# Minibinder variants against an Erythrobacteraceae spore coat protein U/FanG domain-containing protein

Target sequence: MDDQSTFGHNWNEMKPIFAFSAAITAITFCTPAEARQTEAVLHVSAVVEESCSVNANPLDFALNTTANASAHGQASIDLSCSGPTAFEIALDTGQNGARRMLDSASGQTLAYEIYSDAARKVRWGNASGVDTVAGAADAHGKATLTAYGATFANVERVAAGTYSDAVVVTVNF

Starting binder sequence: SDPDKLIIVLEYVISRIKKMKGSEKLMKSAKHFLHFFQRQLHMVKNGELTDKEIALTFEILEWFYEKYLKNQ

Predicted complex (target, then binder):
């Protein structure tokens, strides 16, 4: 095609005027050792695994000692996955046995429960396929679920204190 | 955002997932999708999905079909 044949080497400037100097020894440097080559193909591959991380925001209840009613709260559980992913989320029973908040100063407890629906009818637990929650991350790998909490209404004498618990969130994917 | 169309697509994809075979890793992932789609089917039949949730469910269904079902 359009190759650059020779360029710059147009001995045509030539004018035969140089011929006379001659003879300067034509040193043939065309004898370097012949380069020999061998080739192979290095196959390169990678396996990229799916991953998810989870961040659970606090679940807080607003209580007072004069109310005999259930207090409600809710918290978001945010997932970030490497891409679209289906998952199951389990919530354990907490660190004080059977979904109880503990006031460490008094040793008293306050029972609560966590639900997967806003009407607080479906308990969110850790029995796979029974009371765990199924979800999926979107095209950007994002999902947000809501945990709905309630205390029980029969707390006629709730001592003042700071009641807390920690529930482990497990994401299976 | 058509609940009736979503029901049809969900029932189809669920039936296809139940027939899937493959590696243990594939079948674990398929099980999670099955449970999610079964939940969405229950909710849409009861009018419990918002338009946004319906649209998201279609998005996940399309992605799942393209990745796992299209070339079976």
């Amino acid at each position: 095609m359009d190759d650059q044949s020779t360029f710059g080497h147009n001995w045509n400037e030539m004018k035969p005027i140089f011929a006379f100097s001659a003879a300067i020894t034509a040193i043939t440097f065309c004898t370097p050792a012949e380069a020999r080559q061998t080739e192979a193909v290095l196959h390169v591959s990678a396996v990229v695994e799916e991953s998810c991380s989870v961040n659970a925001n606090p679940l807080d209840f607003a209580l007072n000692t004069t109310a005999n009613a259930s207090a409600h709260g809710q918290a978001s559980i945010d997932l970030s996955c490497s891409g679209p992913t289906a998952f199951e989320i389990a919530l354990d029973t907490g660190q004080n046995g059977a979904r109880r908040m503990l006031d460490s100063a008094s040793g008293q407890t306050l029972a609560y429960e966590i639900y997967s629906d806003a009407a607080r009818k479906v308990r969110w637990g850790n029995a796979s396929g029974v009371d765990t929650v199924a979800g999926a991350a979107d095209a950007h790998g994002k999902a947000t679920l809501t945990a709905y909490g309630a205390t029980f209404a029969n707390v006629e004498r709730v001592a003042a204190g700071t009641y807390s618990d920690a529930v482990v969130v497990t994401v299976n994917f | 955002s058509d609940p009736d169309k979503l029901i049809i697509v969900l029932e189809y994809v669920i039936s296809r997932i139940k027939k899937m075979k493959g590696s243990e890793k594939l079948m674990k992932s398929a099980k999670h999708f099955l449970h999610f789609f079964q939940r969405q089917l229950h909710m849409v039949k009861n009018g419990e999905l918002t338009d946004k949730e319906i649209a998201l469910t279609f998005e996940i269904l399309e992605w799942f079909y393209e990745k796992y079902l299209k070339n079976q």

All structures and binding effects described here were predicted by computation, and none was measured in an experiment.

## Helix 2 and the target's strands

The first variant carried F36L/E59L. Binder F36, in helix 2, lay against target G135 and A136, while E59, in helix 3, only grazed target A139. Edited this way, the binder was predicted to bind far less strongly than the starting sequence, which remained the working design. The variant could not be placed on the target with confidence. Leucine may have covered the flat glycine and alanine surface less well than a ring, but the effects of the two edits could not be separated.

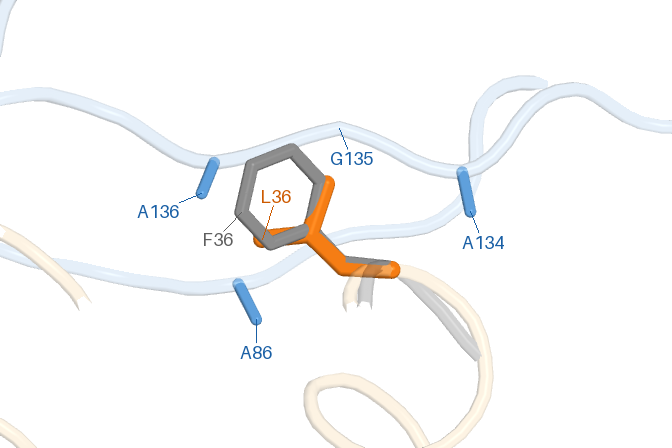
F36L is laid onto the earlier design's pose, with the old side chain in gray, the new one in orange, and target A86, A134, G135 and A136 in blue. Each close-up shows one of several predicted models, with close polar atoms joined by dashes; only those that persist from model to model count as bonds in the text.

F33N replaced a binder ring that rested on target T85 and A86. The binder bearing it was predicted to stick far worse than the working design. No reliable binding arrangement emerged, probably because a small, polar amide was a poor substitute for a broad nonpolar surface over this strand.

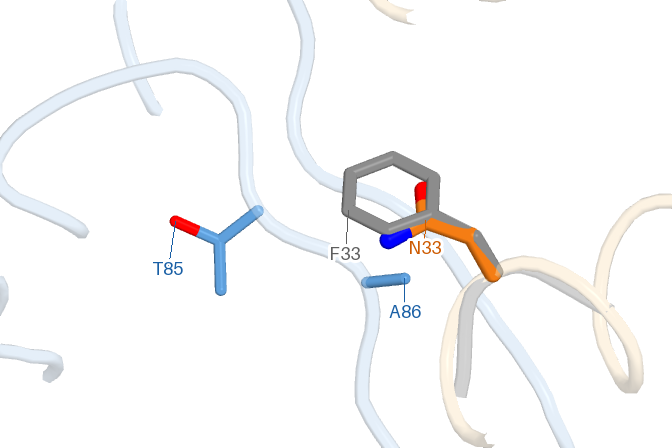
F33N is overlaid on the earlier design's pose beside target T85 and A86.

H32L/H35R replaced two histidines in helix 2. H32 touched target A86, F87, N172 and F173, whereas H35 just reached target A134. With these edits, the complex was expected to form more readily, and the variant became the working design.

The binder shifted on the target, and its K25 lost a salt bridge to target E49. L32 settled against target A86, F87, E88 and F173. R35 formed a salt bridge with target E88, lay along G129 and A134, and hydrogen-bonded to the side chain and backbone of T132. Leucine plausibly suited the largely nonpolar patch, and arginine had the reach and charge to engage its polar border, although neither edit was tested alone.

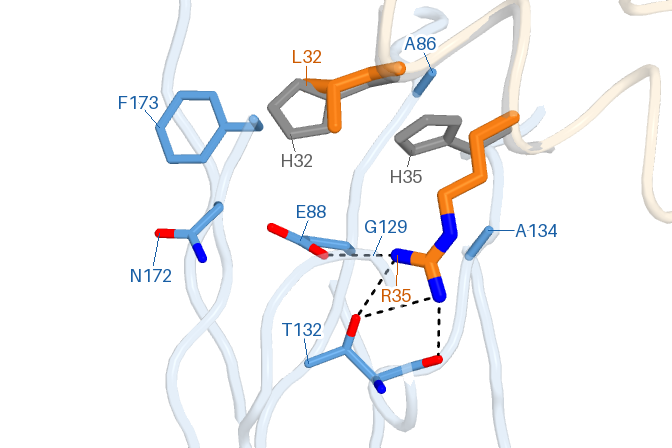
H32L/H35R is shown with target A86, E88, G129, T132, A134, N172 and F173.

K28W removed a binder lysine that hydrogen-bonded to the backbone of target F173. In this variant, the modelled interaction was greatly weakened. There was no trustworthy structure to inspect. F173 ends the target chain shown, and a flexible, positive side chain may have suited that terminus better than a bulky indole.

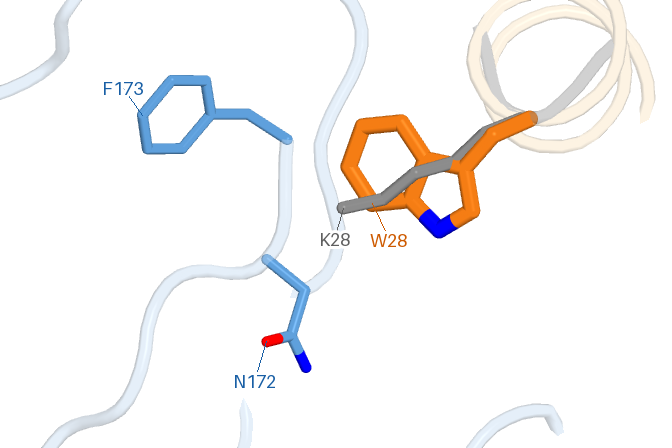
K28W is superimposed on the earlier design's pose near target N172 and F173.

L32E put a carboxylate where the binder's leucine met target A86, F87, E88 and F173. After this edit, the binder was predicted to bind far less strongly. Its position on the target became uncertain. The likely costs were burying a charge among nonpolar groups and bringing it close to the like charge of target E88.

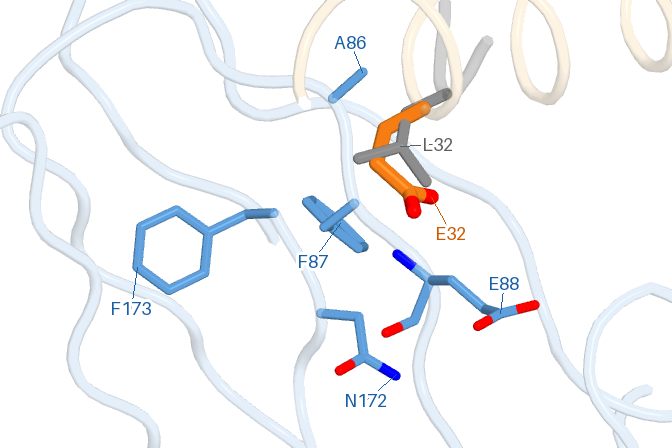
L32E is shown among target A86, F87, E88, N172 and F173.

F33V exchanged the binder's ring over target T85 and A86 for a small, branched side chain. The resulting binder was expected to hold the target far less well than the working design. V33 still touched A86 but no longer reached T85, which suggested that this position needed size as well as nonpolar character. Valine's low preference for helices may also have contributed.

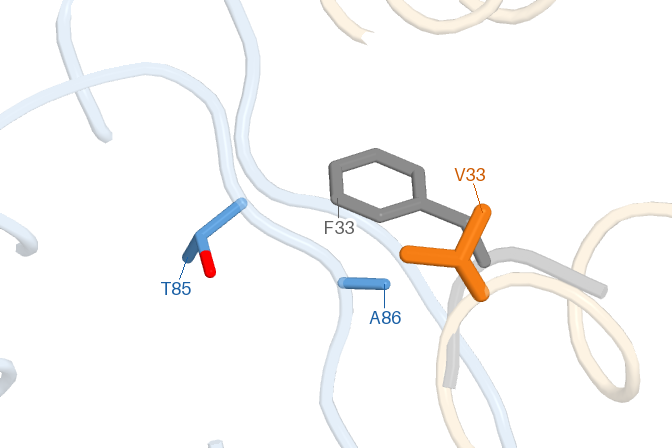
F33V is shown next to target T85 and A86.

F33Q/R39I replaced the same ring on target T85 and A86, together with binder R39, which only brushed target A134. With this pair, the complex was predicted to form less readily, so the working design still carried only H32L/H35R.

Q33 hydrogen-bonded to target T85 and the backbone of A86 while resting on A86, and I39 found no lasting partner. The binder also moved: its K25 regained target E49, its S29 hydrogen-bonded to the backbone of target F173, and its L32 reached target N172. Meanwhile, binder R35 lost its hold on target G129 and T132. The new contacts apparently did not make up for the missing ring and the disturbed arginine, though the share of each edit was unknown.

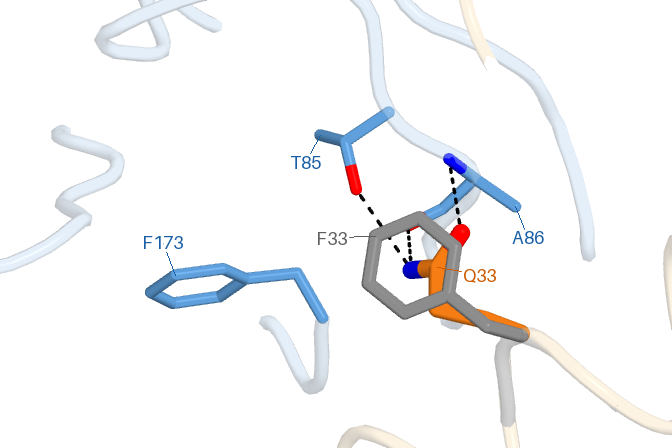
F33Q is shown with target T85, A86 and F173, with the old binder laid onto the new pose.

## Helix 3 and the target's loops

E59V changed a binder glutamate that, in the working design, leaned on target A139 and hydrogen-bonded to its backbone. The computed interaction was weakened in this variant. V59 stayed in contact with A139 but could not make the hydrogen bond. That loss may have mattered, or a beta-branched, nonpolar residue may simply have been ill suited to this spot on the helix.

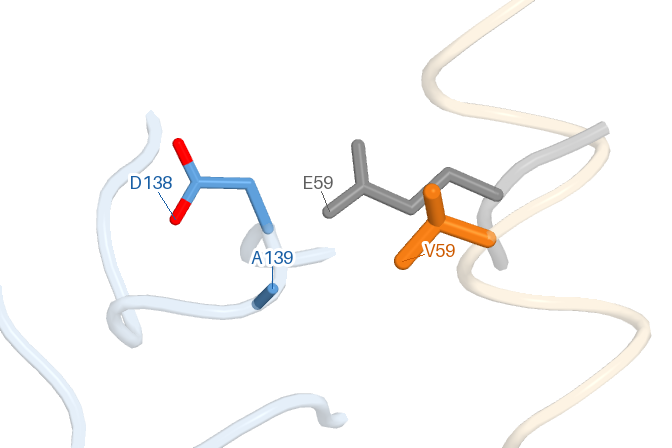
E59V is shown beside target D138 and A139.

K67R kept the positive charge of a binder lysine that was in only marginal contact with target E50. The edited binder was predicted to bind about as strongly as the working design, and the edit was not carried forward. R67 made no persistent contact, consistent with a peripheral position that contributed little with either side chain.

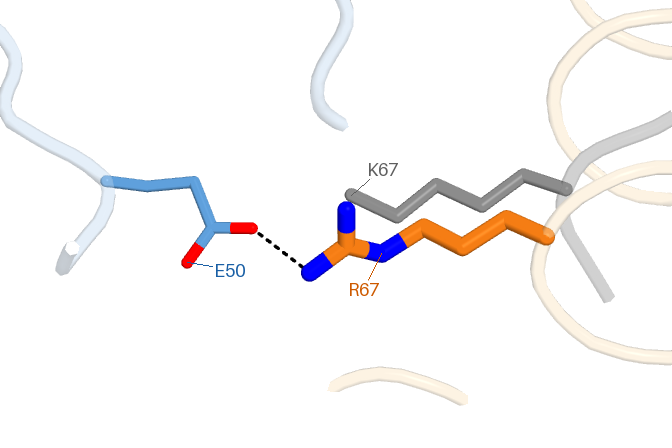
K67R is shown with target E50.

## Around target E50 and the G135 to A139 stretch

S29K lengthened a helix 2 residue that had no stable contact with the target. The binder bearing it was predicted to stick far better, and it became the working design. K29 formed a salt bridge with target E50 and a hydrogen bond with target T85. Lysine apparently spanned a gap that serine could not, bringing a complementary charge to an acidic loop.

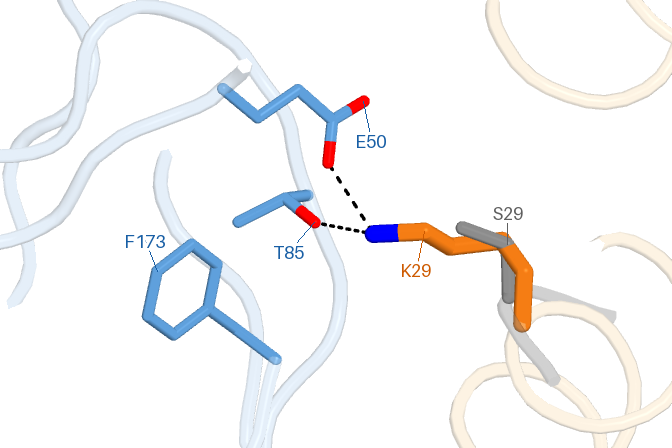
S29K is shown with target E50, T85 and F173.

I60Y enlarged a helix 3 residue that sat against target A136. With this edit, the complex was expected to form far less readily. Y60 touched target P84, A136, A137 and D138 and hydrogen-bonded to the backbones of A137 and D138, while binder E59 lost its contact and hydrogen bond with target A139. The contacts alone did not explain so large a drop. Fitting the larger ring may have strained the way helix 3 lay on the target.

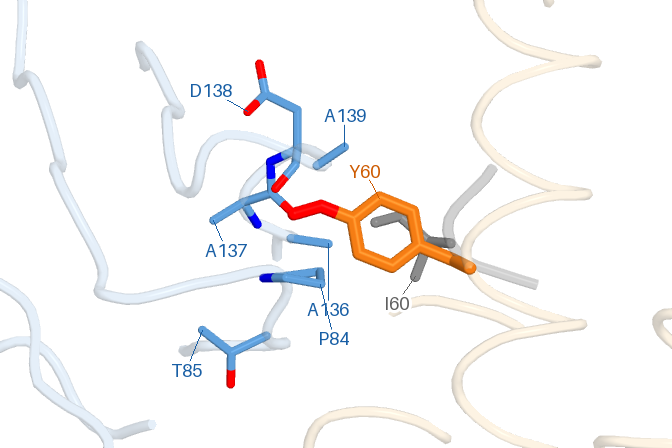
I60Y is shown with target P84, T85 and A136 through A139.

R39V/E59N altered binder R39, which skimmed target A134, and binder E59, which touched target A139 and bonded to its backbone. In this variant, the modelled interaction was roughly preserved, and the working design stayed as it was. Neither new residue kept a steady contact, and binder L32 no longer touched target E88. The A139 hydrogen bond therefore looked dispensable, making its loss an unlikely sole cause of the E59V or I60Y results.

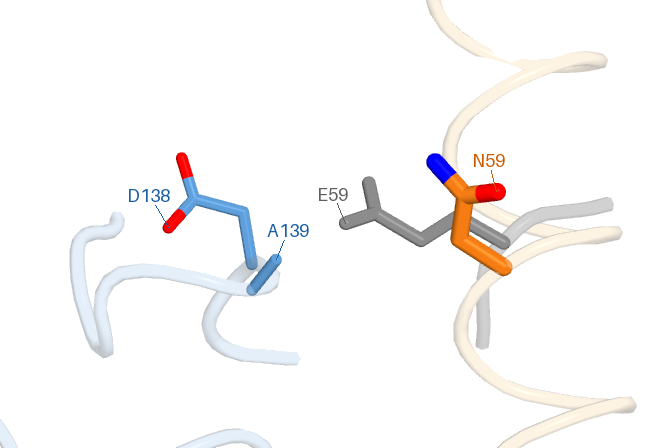
E59N is shown near target D138 and A139.

K29Y replaced the binder lysine that paired with target E50 and hydrogen-bonded to target T85. So edited, the binder was predicted to bind far less strongly. Y29 kept a hydrogen bond to T85 but could not form the salt bridge. Together with the serine comparison, this pointed to charge pairing as the main value of lysine here.

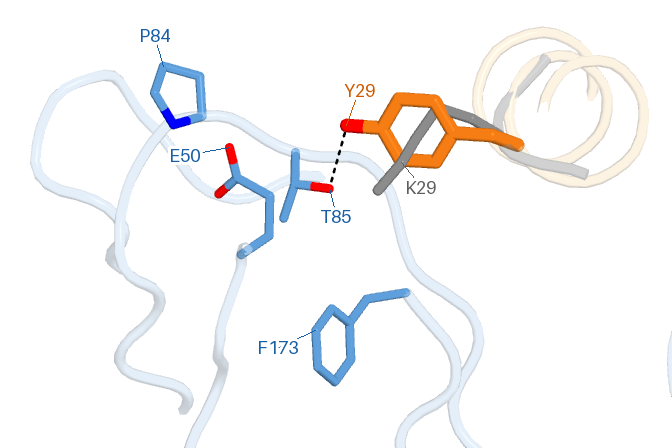
K29Y is shown among target E50, P84, T85 and F173.

F36R introduced a charge in place of the binder's ring on target G135 and A136. This binder was expected to stick far worse than the working design. No dependable placement was found for it. Those small target residues offered no countercharge, so arginine probably lost the flat packing and gained little in return.

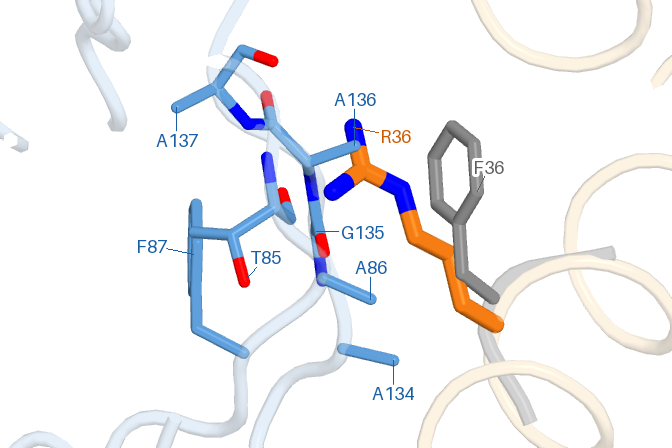
F36R is laid onto the earlier design's pose beside target T85 through F87 and A134 through A137.

## Target P84 and the neighboring strand face

W63Y changed the helix 3 aromatic that rested on target P84. With this edit, the complex was predicted to form more readily, and the variant became the working design. Y63 rested on the same proline, so the contacts did not account for the gain. Aromatic rings commonly pair well with proline, and the smaller one may have fitted more comfortably.

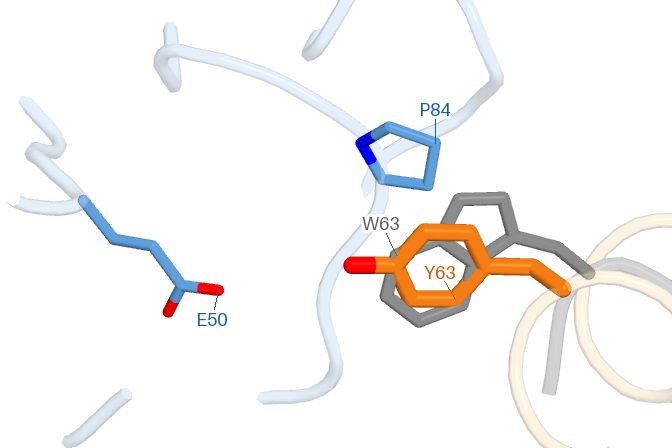
W63Y is shown with target E50 and P84.

L32Y/F36L added a ring at one helix 2 position and removed one at another. L32 touched target A86, F87, E88 and F173, and F36 covered target G135 and A136. The computed interaction was greatly weakened in this variant, and neither edit was kept.

Y32 traded target F87 for N172, and L36 traded target A136 for A86. Binder R39 gained a hydrogen bond to the backbone of target A134, and binder Y63 gained one to target E50, but binder K29 lost its bond to target T85. The other variants lacking F36 made that ring's removal a plausible cause, although L32Y could also have contributed.

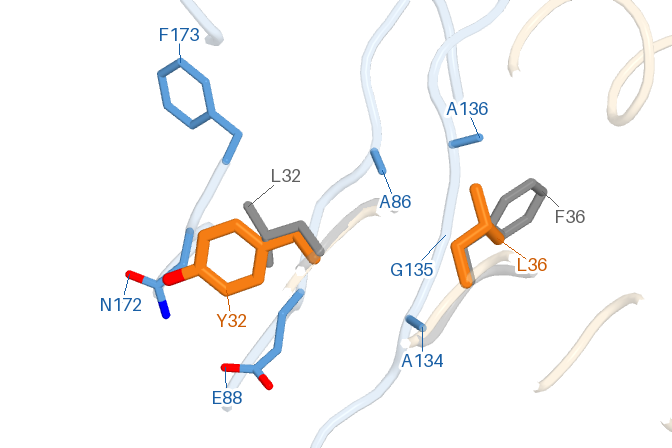
L32Y/F36L is shown with target A86, E88, A134 through A136, N172 and F173.

## The whole interface

The best design overall carried S29K/H32L/H35R/W63Y and was predicted to bind far more strongly than the starting binder. Its interface was modelled with confidence and included salt bridges from binder K25 to target E49 and from binder K67 to target E50.

Final binder sequence: SDPDKLIIVLEYVISRIKKMKGSEKLMKKAKLFLRFFQRQLHMVKNGELTDKEIALTFEILEYFYEKYLKNQ

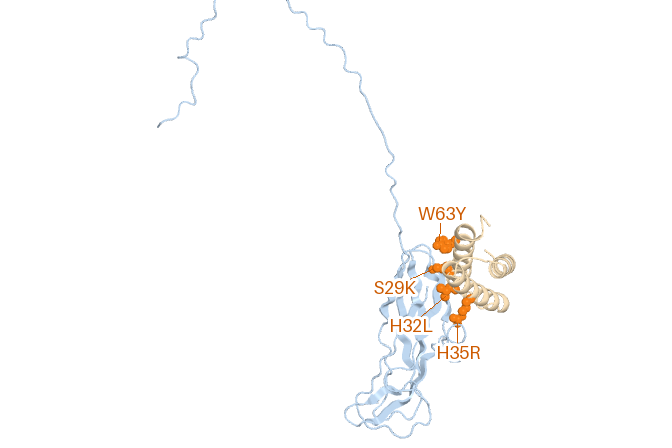
The final complex is shown with the target in pale blue, the binder in pale orange, and the side chains that differ from the start as orange spheres.

## What this target wants from a binder

The predictions favored a nonpolar center on helix 2, with binder F33 over target T85 and A86, F36 over target G135 and A136, and L32 against target A86, F87 and F173. Around that center they favored long, positive side chains: K29 for target E50, K28 near the end of the target chain, and R35 for target E88 and T132. The gain from L32 and R35 was seen only as a pair.

On helix 3, the predictions preferred tyrosine to tryptophan at position 63, against target P84, and isoleucine to tyrosine at position 60, against target A136. Binder positions 39, 59 and 67 were more forgiving, tolerating R39V/E59N and K67R, although valine at 59 was disfavored.

The predictions argued against replacing either central phenylalanine with a smaller or polar residue, placing an acid at binder position 32, swapping K28 or K29 for an aromatic, and adding the bulk of tyrosine at 60. Extra contacts alone did not ensure better predicted binding, which seemed to depend more on covering the target's flat strands and matching the charge of the glutamates beside them.